Researcher: The target is LolA, an outer membrane lipoprotein carrier protein from Flavobacteriales: MKLKFAIFFLLLFVKSFSQNFEGEIVYKNVCKSNKPDWKIEYCQLITDSIQNFYYKNGSYKYSHPKNENWTIFKQKENKIYTKTKKGKIFWKYTNSYNDSIVNVTINKKVLNILGYDCDELILETISGIQKYYYNSKLSINPELYKNHKYGNLYSITLITKSIPLKTIFIIESQGLVLESTAIKLDIDIIDKKIFLIPKNIEIEDGNF

The starting design is a 78-residue minibinder: MILEIDAKAIGEIPKKVFKTDEVVEFKLKSKESYKKLKNYLEKKQEEIHIAVIAQEINGEYFISVYTDLDLEIRFINR

The two are predicted to dock like this:
Amino acid sequence: MKLKFAIFFLLLFVKSFSQNFEGEIVYKNVCKSNKPDWKIEYCQLITDSIQNFYYKNGSYKYSHPKNENWTIFKQKENKIYTKTKKGKIFWKYTNSYNDSIVNVTINKKVLNILGYDCDELILETISGIQKYYYNSKLSINPELYKNHKYGNLYSITLITKSIPLKTIFIIESQGLVLESTAIKLDIDIIDKKIFLIPKNIEIEDGNF
Amino acid sequence: MILEIDAKAIGEIPKKVFKTDEVVEFKLKSKESYKKLKNYLEKKQEEIHIAVIAQEINGEYFISVYTDLDLEIRFINR
Repeated sequence: MKLKFAIFFLLLFVKSFSQNFEGEIVYKNVCKSNKPDWKIEYCQLITDSIQNFYYKNGSYKYSHPKNENWTIFKQKENKIYTKTKKGKIFWKYTNSYNDSIVNVTINKKVLNILGYDCDELILETISGIQKYYYNSKLSINPELYKNHKYGNLYSITLITKSIPLKTIFIIESQGLVLESTAIKLDIDIIDKKIFLIPKNIEIEDGNF
Repeated sequence: MILEIDAKAIGEIPKKVFKTDEVVEFKLKSKESYKKLKNYLEKKQEEIHIAVIAQEINGEYFISVYTDLDLEIRFINR
């Protein structure tokens, strides 16, 4: 009797600690360059200044606040779909990436974002530097990304096991810095319909 | 709008490796060809609304062109 209760209690306790993140984040995006002729309007072509992020069971969506353009990863398909501002939908596989990781550094508790003390993951890649700021309380299951090589996401999630609150991409050949910082976080149930791909729009292959 | 680029002046015909109606990515085999195309497109940034990102990855050379224009980039041989 006591052993069975102890085993049952331990299983409940483990499940409580392994609860995965589901919810939404508002990211503020900044793009800048150390080149003297860089113009701020180039950033508007590369990224939106505000993105709404939605997460559920390995599927994710980044969208413009008005949902006029977005990127959706459908975990079960292992595909990224992008709706552009011009209204077309393009898709790509996520099973390959050519910007290999050269070095990994982890620094503990380097900054606080929205009340979370964040660790820093620094990836040195062939093309530059990728930094991720995360807290284990926003946990995810990295096995959902086993076939998601694009952006080194599997490698990143194996290390962080969490959704980042800030990312910094440095493209050294361009002196370009892309920053994304969480300014709002809501842990809540996400309607799975938010990840549906509209069927009334032609979907084009974005790979060549 | 069609931007025609002389492939002889670049030194090769770049391979298109990714495309949407907002971005196109080219792969080049030669560092010299990459520098020539990069310089040409970066000058075009001053004339038309495009943003150019050029990267060397694992001995290969990539150039991405972001735009909100209705733009097609063609490489021609003469």

How does it sit?

Modeller: Its second strand lies along the target's tail at Gly206 and Phe208, and the following loop meets target Thr84, Lys85 and Phe90. Its fourth strand runs from the target helix bearing Tyr42, Leu45 and Ile46 toward Ile171 and Ile126. These structures and all the binding effects, however believable, are computed rather than measured.

Researcher: What do K16I, I50F and L69G do?

Modeller: Binder Lys16 rests on target Phe208, Ile50 grazes the target helix, and Leu69's backbone hydrogen-bonds to target Lys86. Predicted affinity is higher, so this variant becomes the incumbent. Ile16 still meets Phe208, Phe50 makes only glancing contact, and Gly69 has no stable partner. Isoleucine may suit the aromatic ring better than charged lysine, but no change is isolated.

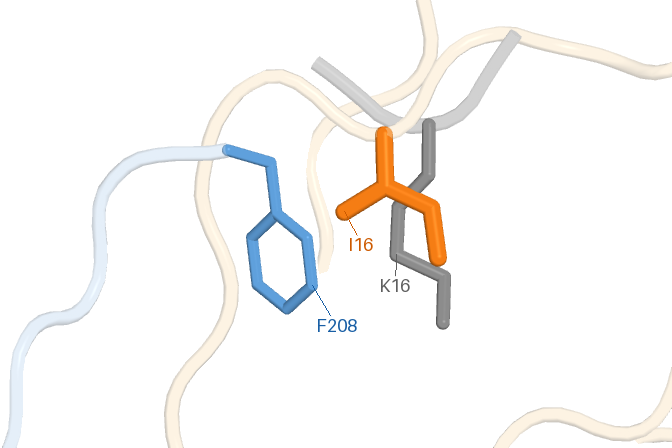
K16I beside target Phe208, with the old side chain gray, the new one orange and target residues blue. Dashes in these pictures mark polar contacts in a single prediction; the description keeps to bonds found in a majority of the models.

Researcher: And I16D, E22D and N58D?

Modeller: Ile16 contacts target Phe208, Glu22 hydrogen-bonds to the backbone of target Lys85, and Asn58 bonds to target Asn98 and Ser100. The variant is predicted to bind more weakly. Asp58 keeps both partners, but the shorter Asp22 loses Lys85, and binder Val17 loses its backbone bond to Phe208. Reduced reach at 22, or a carboxylate against the ring at 16, could be responsible.

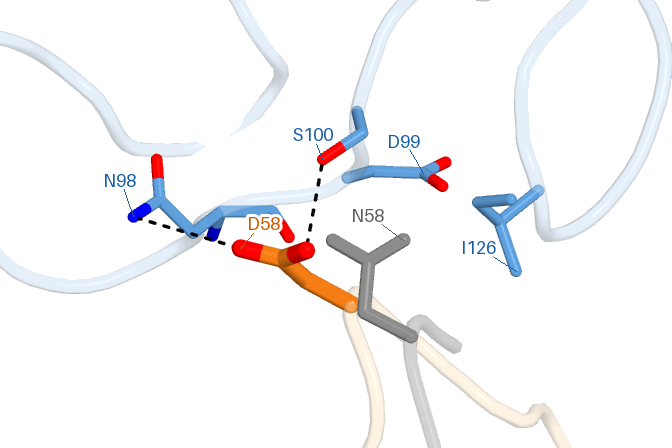
N58D with target Asn98, Asp99, Ser100 and Ile126.

Researcher: What if N58D comes with V17L?

Modeller: Val17 pairs backbones with target Phe208, while Asn58 has the bonds just described. This combination is expected to enhance affinity and becomes the incumbent. Leu17 preserves the pairing, Asp58 trades its bonds for contact with target Ile126, and binder Ile57 settles against target Ile126 and Ser127. Closer packing may explain the gain, which also points suspicion for the previous loss toward I16D or E22D.

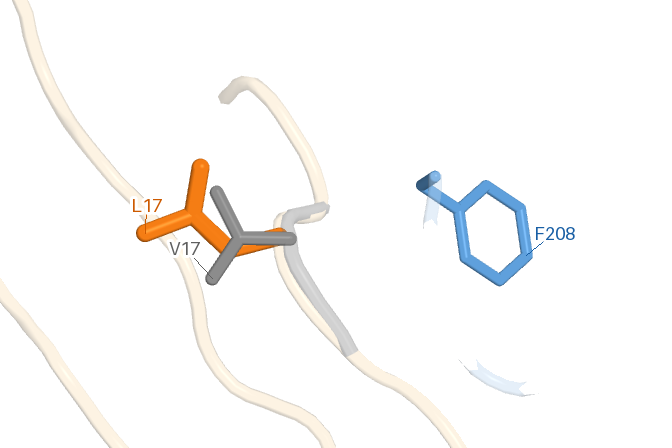
V17L beside target Phe208.

Researcher: How about I16V, T20I and F50Y?

Modeller: Ile16 touches target Phe208, Thr20 touches target Phe90, and Phe50 skims the target helix. The variant greatly underperforms in silico. Ile20 adds contact with target Thr84, yet binder Leu17 and Lys19 lose their backbone bonds to the tail. That pairing probably matters more than the added packing, though which change disturbs it is unclear.

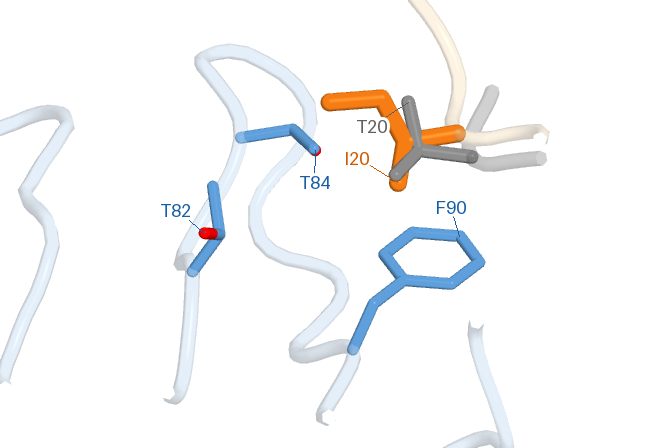
T20I with target Thr82, Thr84 and Phe90.

Researcher: What happens with I13E and H49L?

Modeller: Binder Ile13 has no lasting target contact, and His49 lies against target Glu41 and Leu45. The pair is predicted to be harmless, without a gain, so the incumbent stays. Glu13 remains off the interface, while Leu49 also reaches target Tyr42, apparently to little effect.

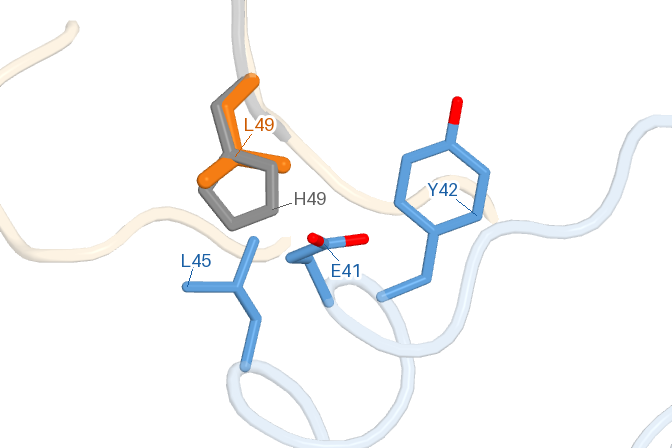
H49L with target Glu41, Tyr42 and Leu45.

Researcher: And H49L with F26Y?

Modeller: Binder Phe26 has no regular partner on the target, and His49 sits as before. Predicted affinity is about the same, and neither change is kept. Leu49 again adds target Tyr42, and Tyr26 gains no contact. Position 49 seems to accept either histidine or leucine.

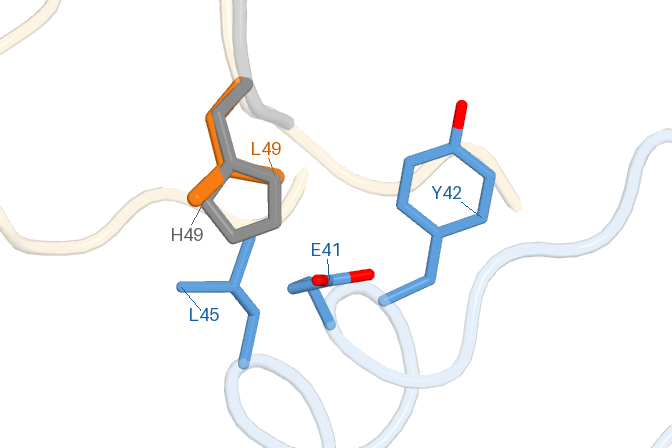
H49L in this variant, beside target Glu41, Tyr42 and Leu45.

Researcher: What about L17H, D21E and E22D?

Modeller: Leu17 pairs with target Phe208. Asp21 hydrogen-bonds to target Thr84 and nestles against Lys88 and Phe90, while Glu22 bonds to target Lys85. These changes are predicted to be very harmful. Glu21 retains the Thr84 bond, but Asp22 loses Lys85, both backbone bonds to the tail disappear, and binder Asp70 loses its salt bridge to target Lys86. Conserving the loop's charge may not conserve its fit, although His17 could also be responsible.

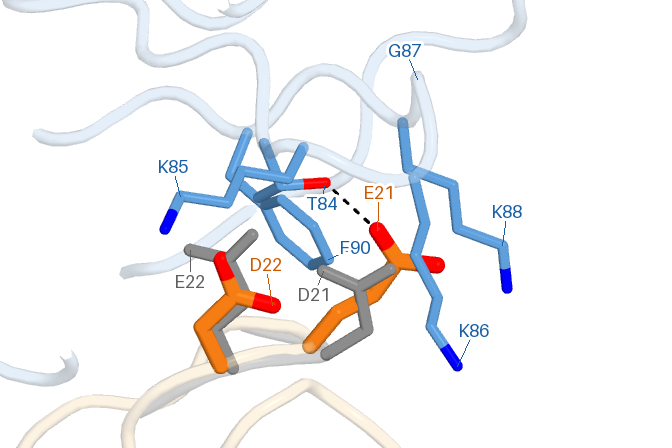
D21E and E22D with target Thr84 through Lys88 and Phe90.

Researcher: Suppose the changes are L17I, D21A and A54F.

Modeller: Leu17 and Asp21 start with those same contacts, and Ala54's backbone bonds to target Ser173 and Gln174. Predicted affinity is far lower. Ile17 keeps the tail pairing, but Ala21 touches only target Phe90, and Phe54 presses on Gln174 instead of bonding to it. Alanine's side chain cannot hydrogen-bond to target Thr84, a plausible cost alongside the bulk at 54.

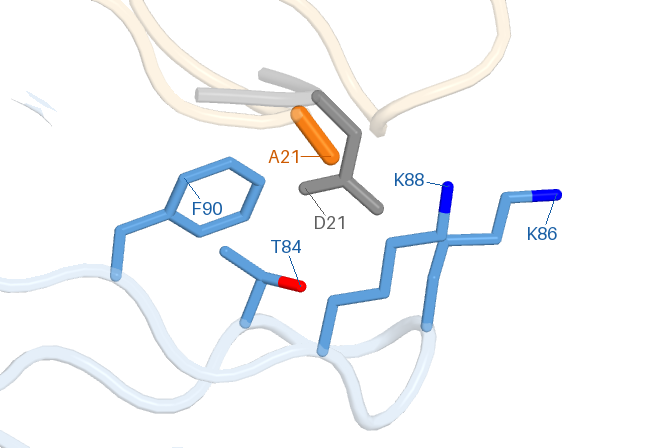
D21A with target Thr84, Lys86, Lys88 and Phe90.

Researcher: How do E22I and Q45M fare?

Modeller: Glu22 touches target Thr84 and bonds to Lys85; Gln45 leans on target Tyr42. The pair is expected to reduce affinity sharply. Met45 keeps Tyr42 and adds a backbone bond to it, while Ile22 keeps only Thr84. Contacts with target Asn98 and Ile126 also slip. As with aspartate at 22, the Lys85 bond is missing, suggesting that this position needs both length and a polar tip.

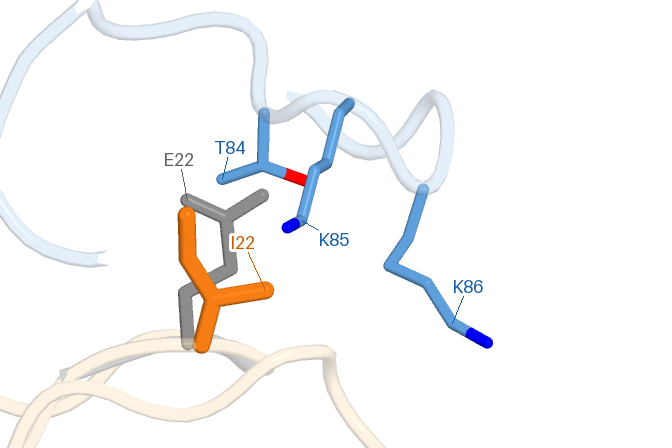
E22I with target Thr84, Lys85 and Lys86.

Researcher: And I16L, D21G and D70Q?

Modeller: Ile16 meets target Phe208, Asp21 bonds to target Thr84, and Asp70 forms the salt bridge with target Lys86. This variant is predicted to bind much more weakly. Leu16 keeps its contact, but Gly21 scarcely reaches the target, and neutral Gln70 touches Lys86 without pairing charges. Losing both acids near a lysine-rich stretch probably hurts, and glycine may loosen the binder's loop.

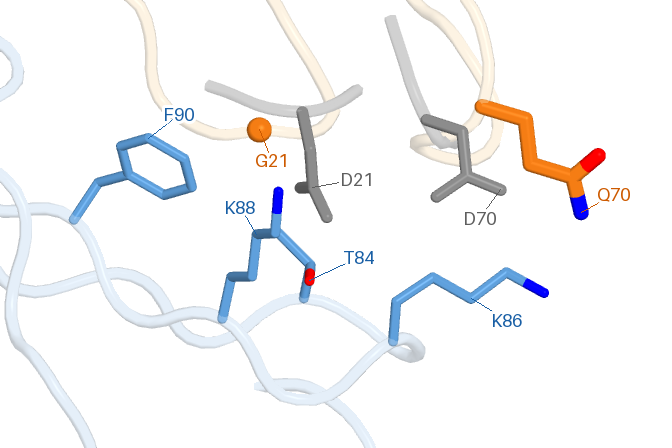
D21G and D70Q with target Thr84, Lys86, Lys88 and Phe90.

Researcher: What comes of I53H, D68W and D70E?

Modeller: Ile53 sits among target Ile46, Ile171, Gln174 and Leu176. Asp68 brushes target Leu45 and Lys86, and Asp70 pairs with that lysine. In silico, the variant underperforms severely. It cannot be placed reliably on the target, so its contacts are unknown. Polar histidine in a largely hydrophobic patch is one possible cause, and bulky tryptophan another.

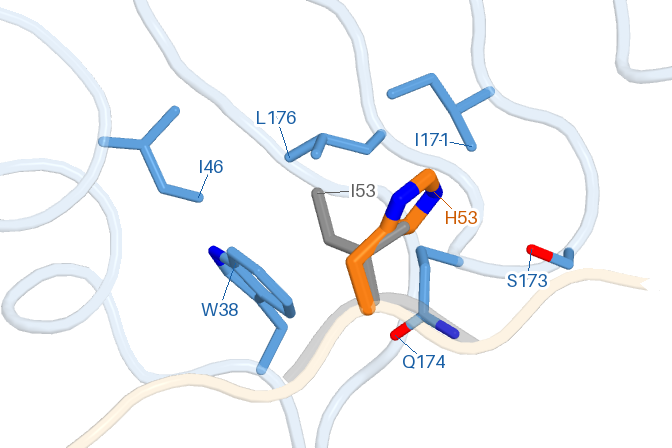
I53H laid onto the incumbent's pose, with target Trp38, Ile46, Ile171, Gln174 and Leu176.

Researcher: What about K19A, F50D and T67V?

Modeller: Lys19 pairs backbones with target Gly206 and rests on Phe208. Binder Phe50 and Thr67 only graze the target helix. The set is predicted to be strongly harmful, and the binding arrangement is too uncertain for contacts to explain it. Alanine can still make backbone bonds, so lost side-chain packing or the new charge at 50 might matter more.

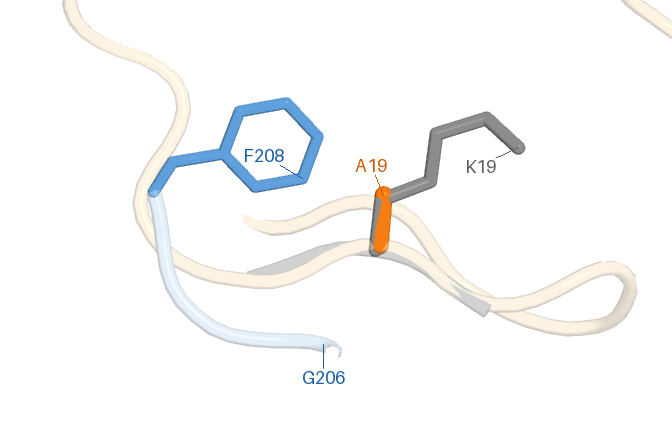
K19A with target Gly206 and Phe208.

Researcher: How does E46K do alongside H49L?

Modeller: Binder Glu46 has no consistent target partner, and His49 touches target Glu41 and Leu45. Predicted affinity is essentially unchanged, leaving the incumbent in place. Lys46 gains a salt bridge to target Asp37, and Leu49 again reaches target Tyr42. The bridge may only just repay the cost of taking its charges away from water.

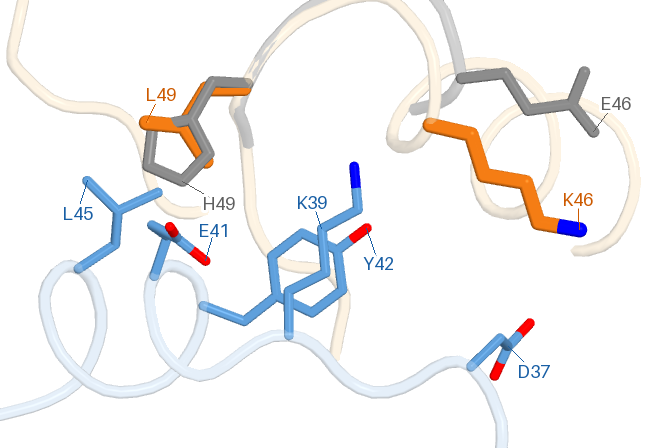
H49L and E46K with target Asp37, Glu41, Tyr42 and Leu45.

Researcher: And F18Q, F50V and A51Y?

Modeller: Phe18 lies against target Lys92 and Gly206, Phe50 skims the target helix, and Ala51 fits against target Tyr42, Leu45 and Ile46. The variant is expected to reduce affinity greatly. No dependable arrangement emerges, so any reason is tentative: tyrosine may overfill alanine's space, and glutamine gives up an aromatic surface.

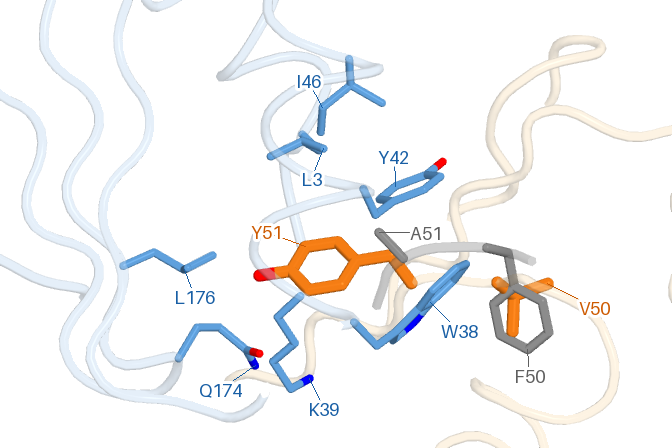
A51Y and F50V with target Trp38, Tyr42, Ile46, Gln174 and Leu176.

Researcher: What do F18H, D58L and D68N do?

Modeller: Phe18 meets target Lys92 and Gly206, Asp58 meets target Ile126, and Asp68 lightly touches target Leu45 and Lys86. Predicted affinity is much lower. Yet His18 keeps its partners and adds a hydrogen bond to Gly206's backbone, Leu58 retains Ile126, and Asn68 settles on Leu45. The contacts do not explain this loss.

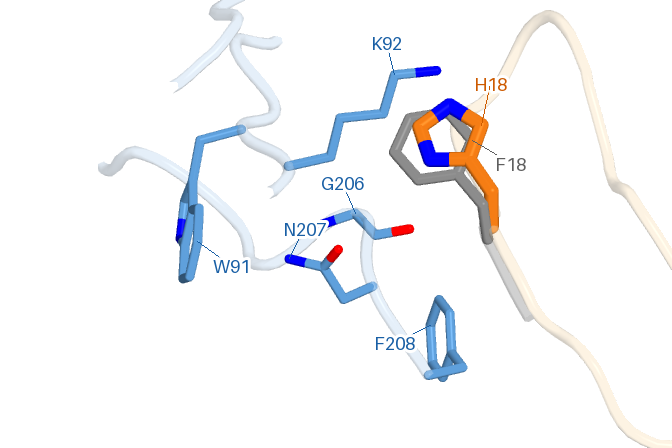
F18H with target Trp91, Lys92, Gly206, Asn207 and Phe208.

Researcher: Which design is best overall?

Modeller: The incumbent carrying K16I, V17L, I50F, N58D and L69G, predicted to bind far more tightly than the start: MILEIDAKAIGEIPKILFKTDEVVEFKLKSKESYKKLKNYLEKKQEEIHFAVIAQEIDGEYFISVYTDGDLEIRFINR

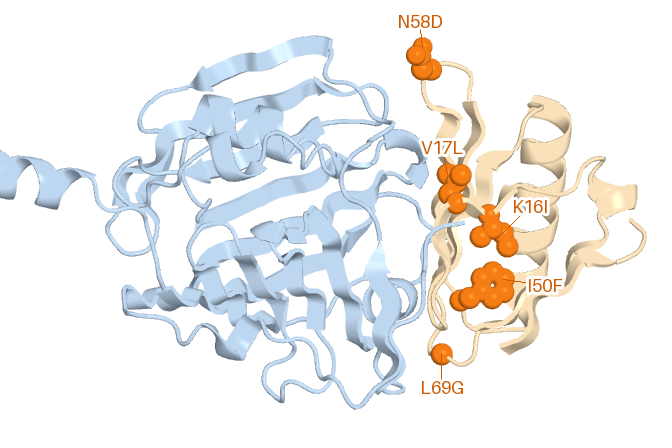
The final complex, with the target pale blue, the binder pale orange and side chains that differ from the start as orange spheres.

Researcher: What does this target want from a binder?

Modeller: The changes come in groups, so individual preferences are inferences. The predictions favor a strand whose backbone at 17 and 19 pairs with target Phe208 and Gly206, supported by hydrophobic Ile16 and Phe18. They favor three binder acids: Asp21 for target Thr84, the longer Glu22 for target Lys85's backbone, and Asp70 for target Lys86. Along the fourth strand, they favor small Ala51 against the target helix, aliphatic Ile53 in the hydrophobic patch, and Ile57 beside target Ile126. Binder Phe50 seems worth keeping despite its faint contact.

They argue against shortening Glu22, replacing those acids, disturbing the tail pairing, or putting bulk at 51 or polarity at 18 and 53. Binder positions 13, 26, 46 and 49 tolerate the changes tried, but extra contacts at 46 and 49 bring no predicted gain in affinity.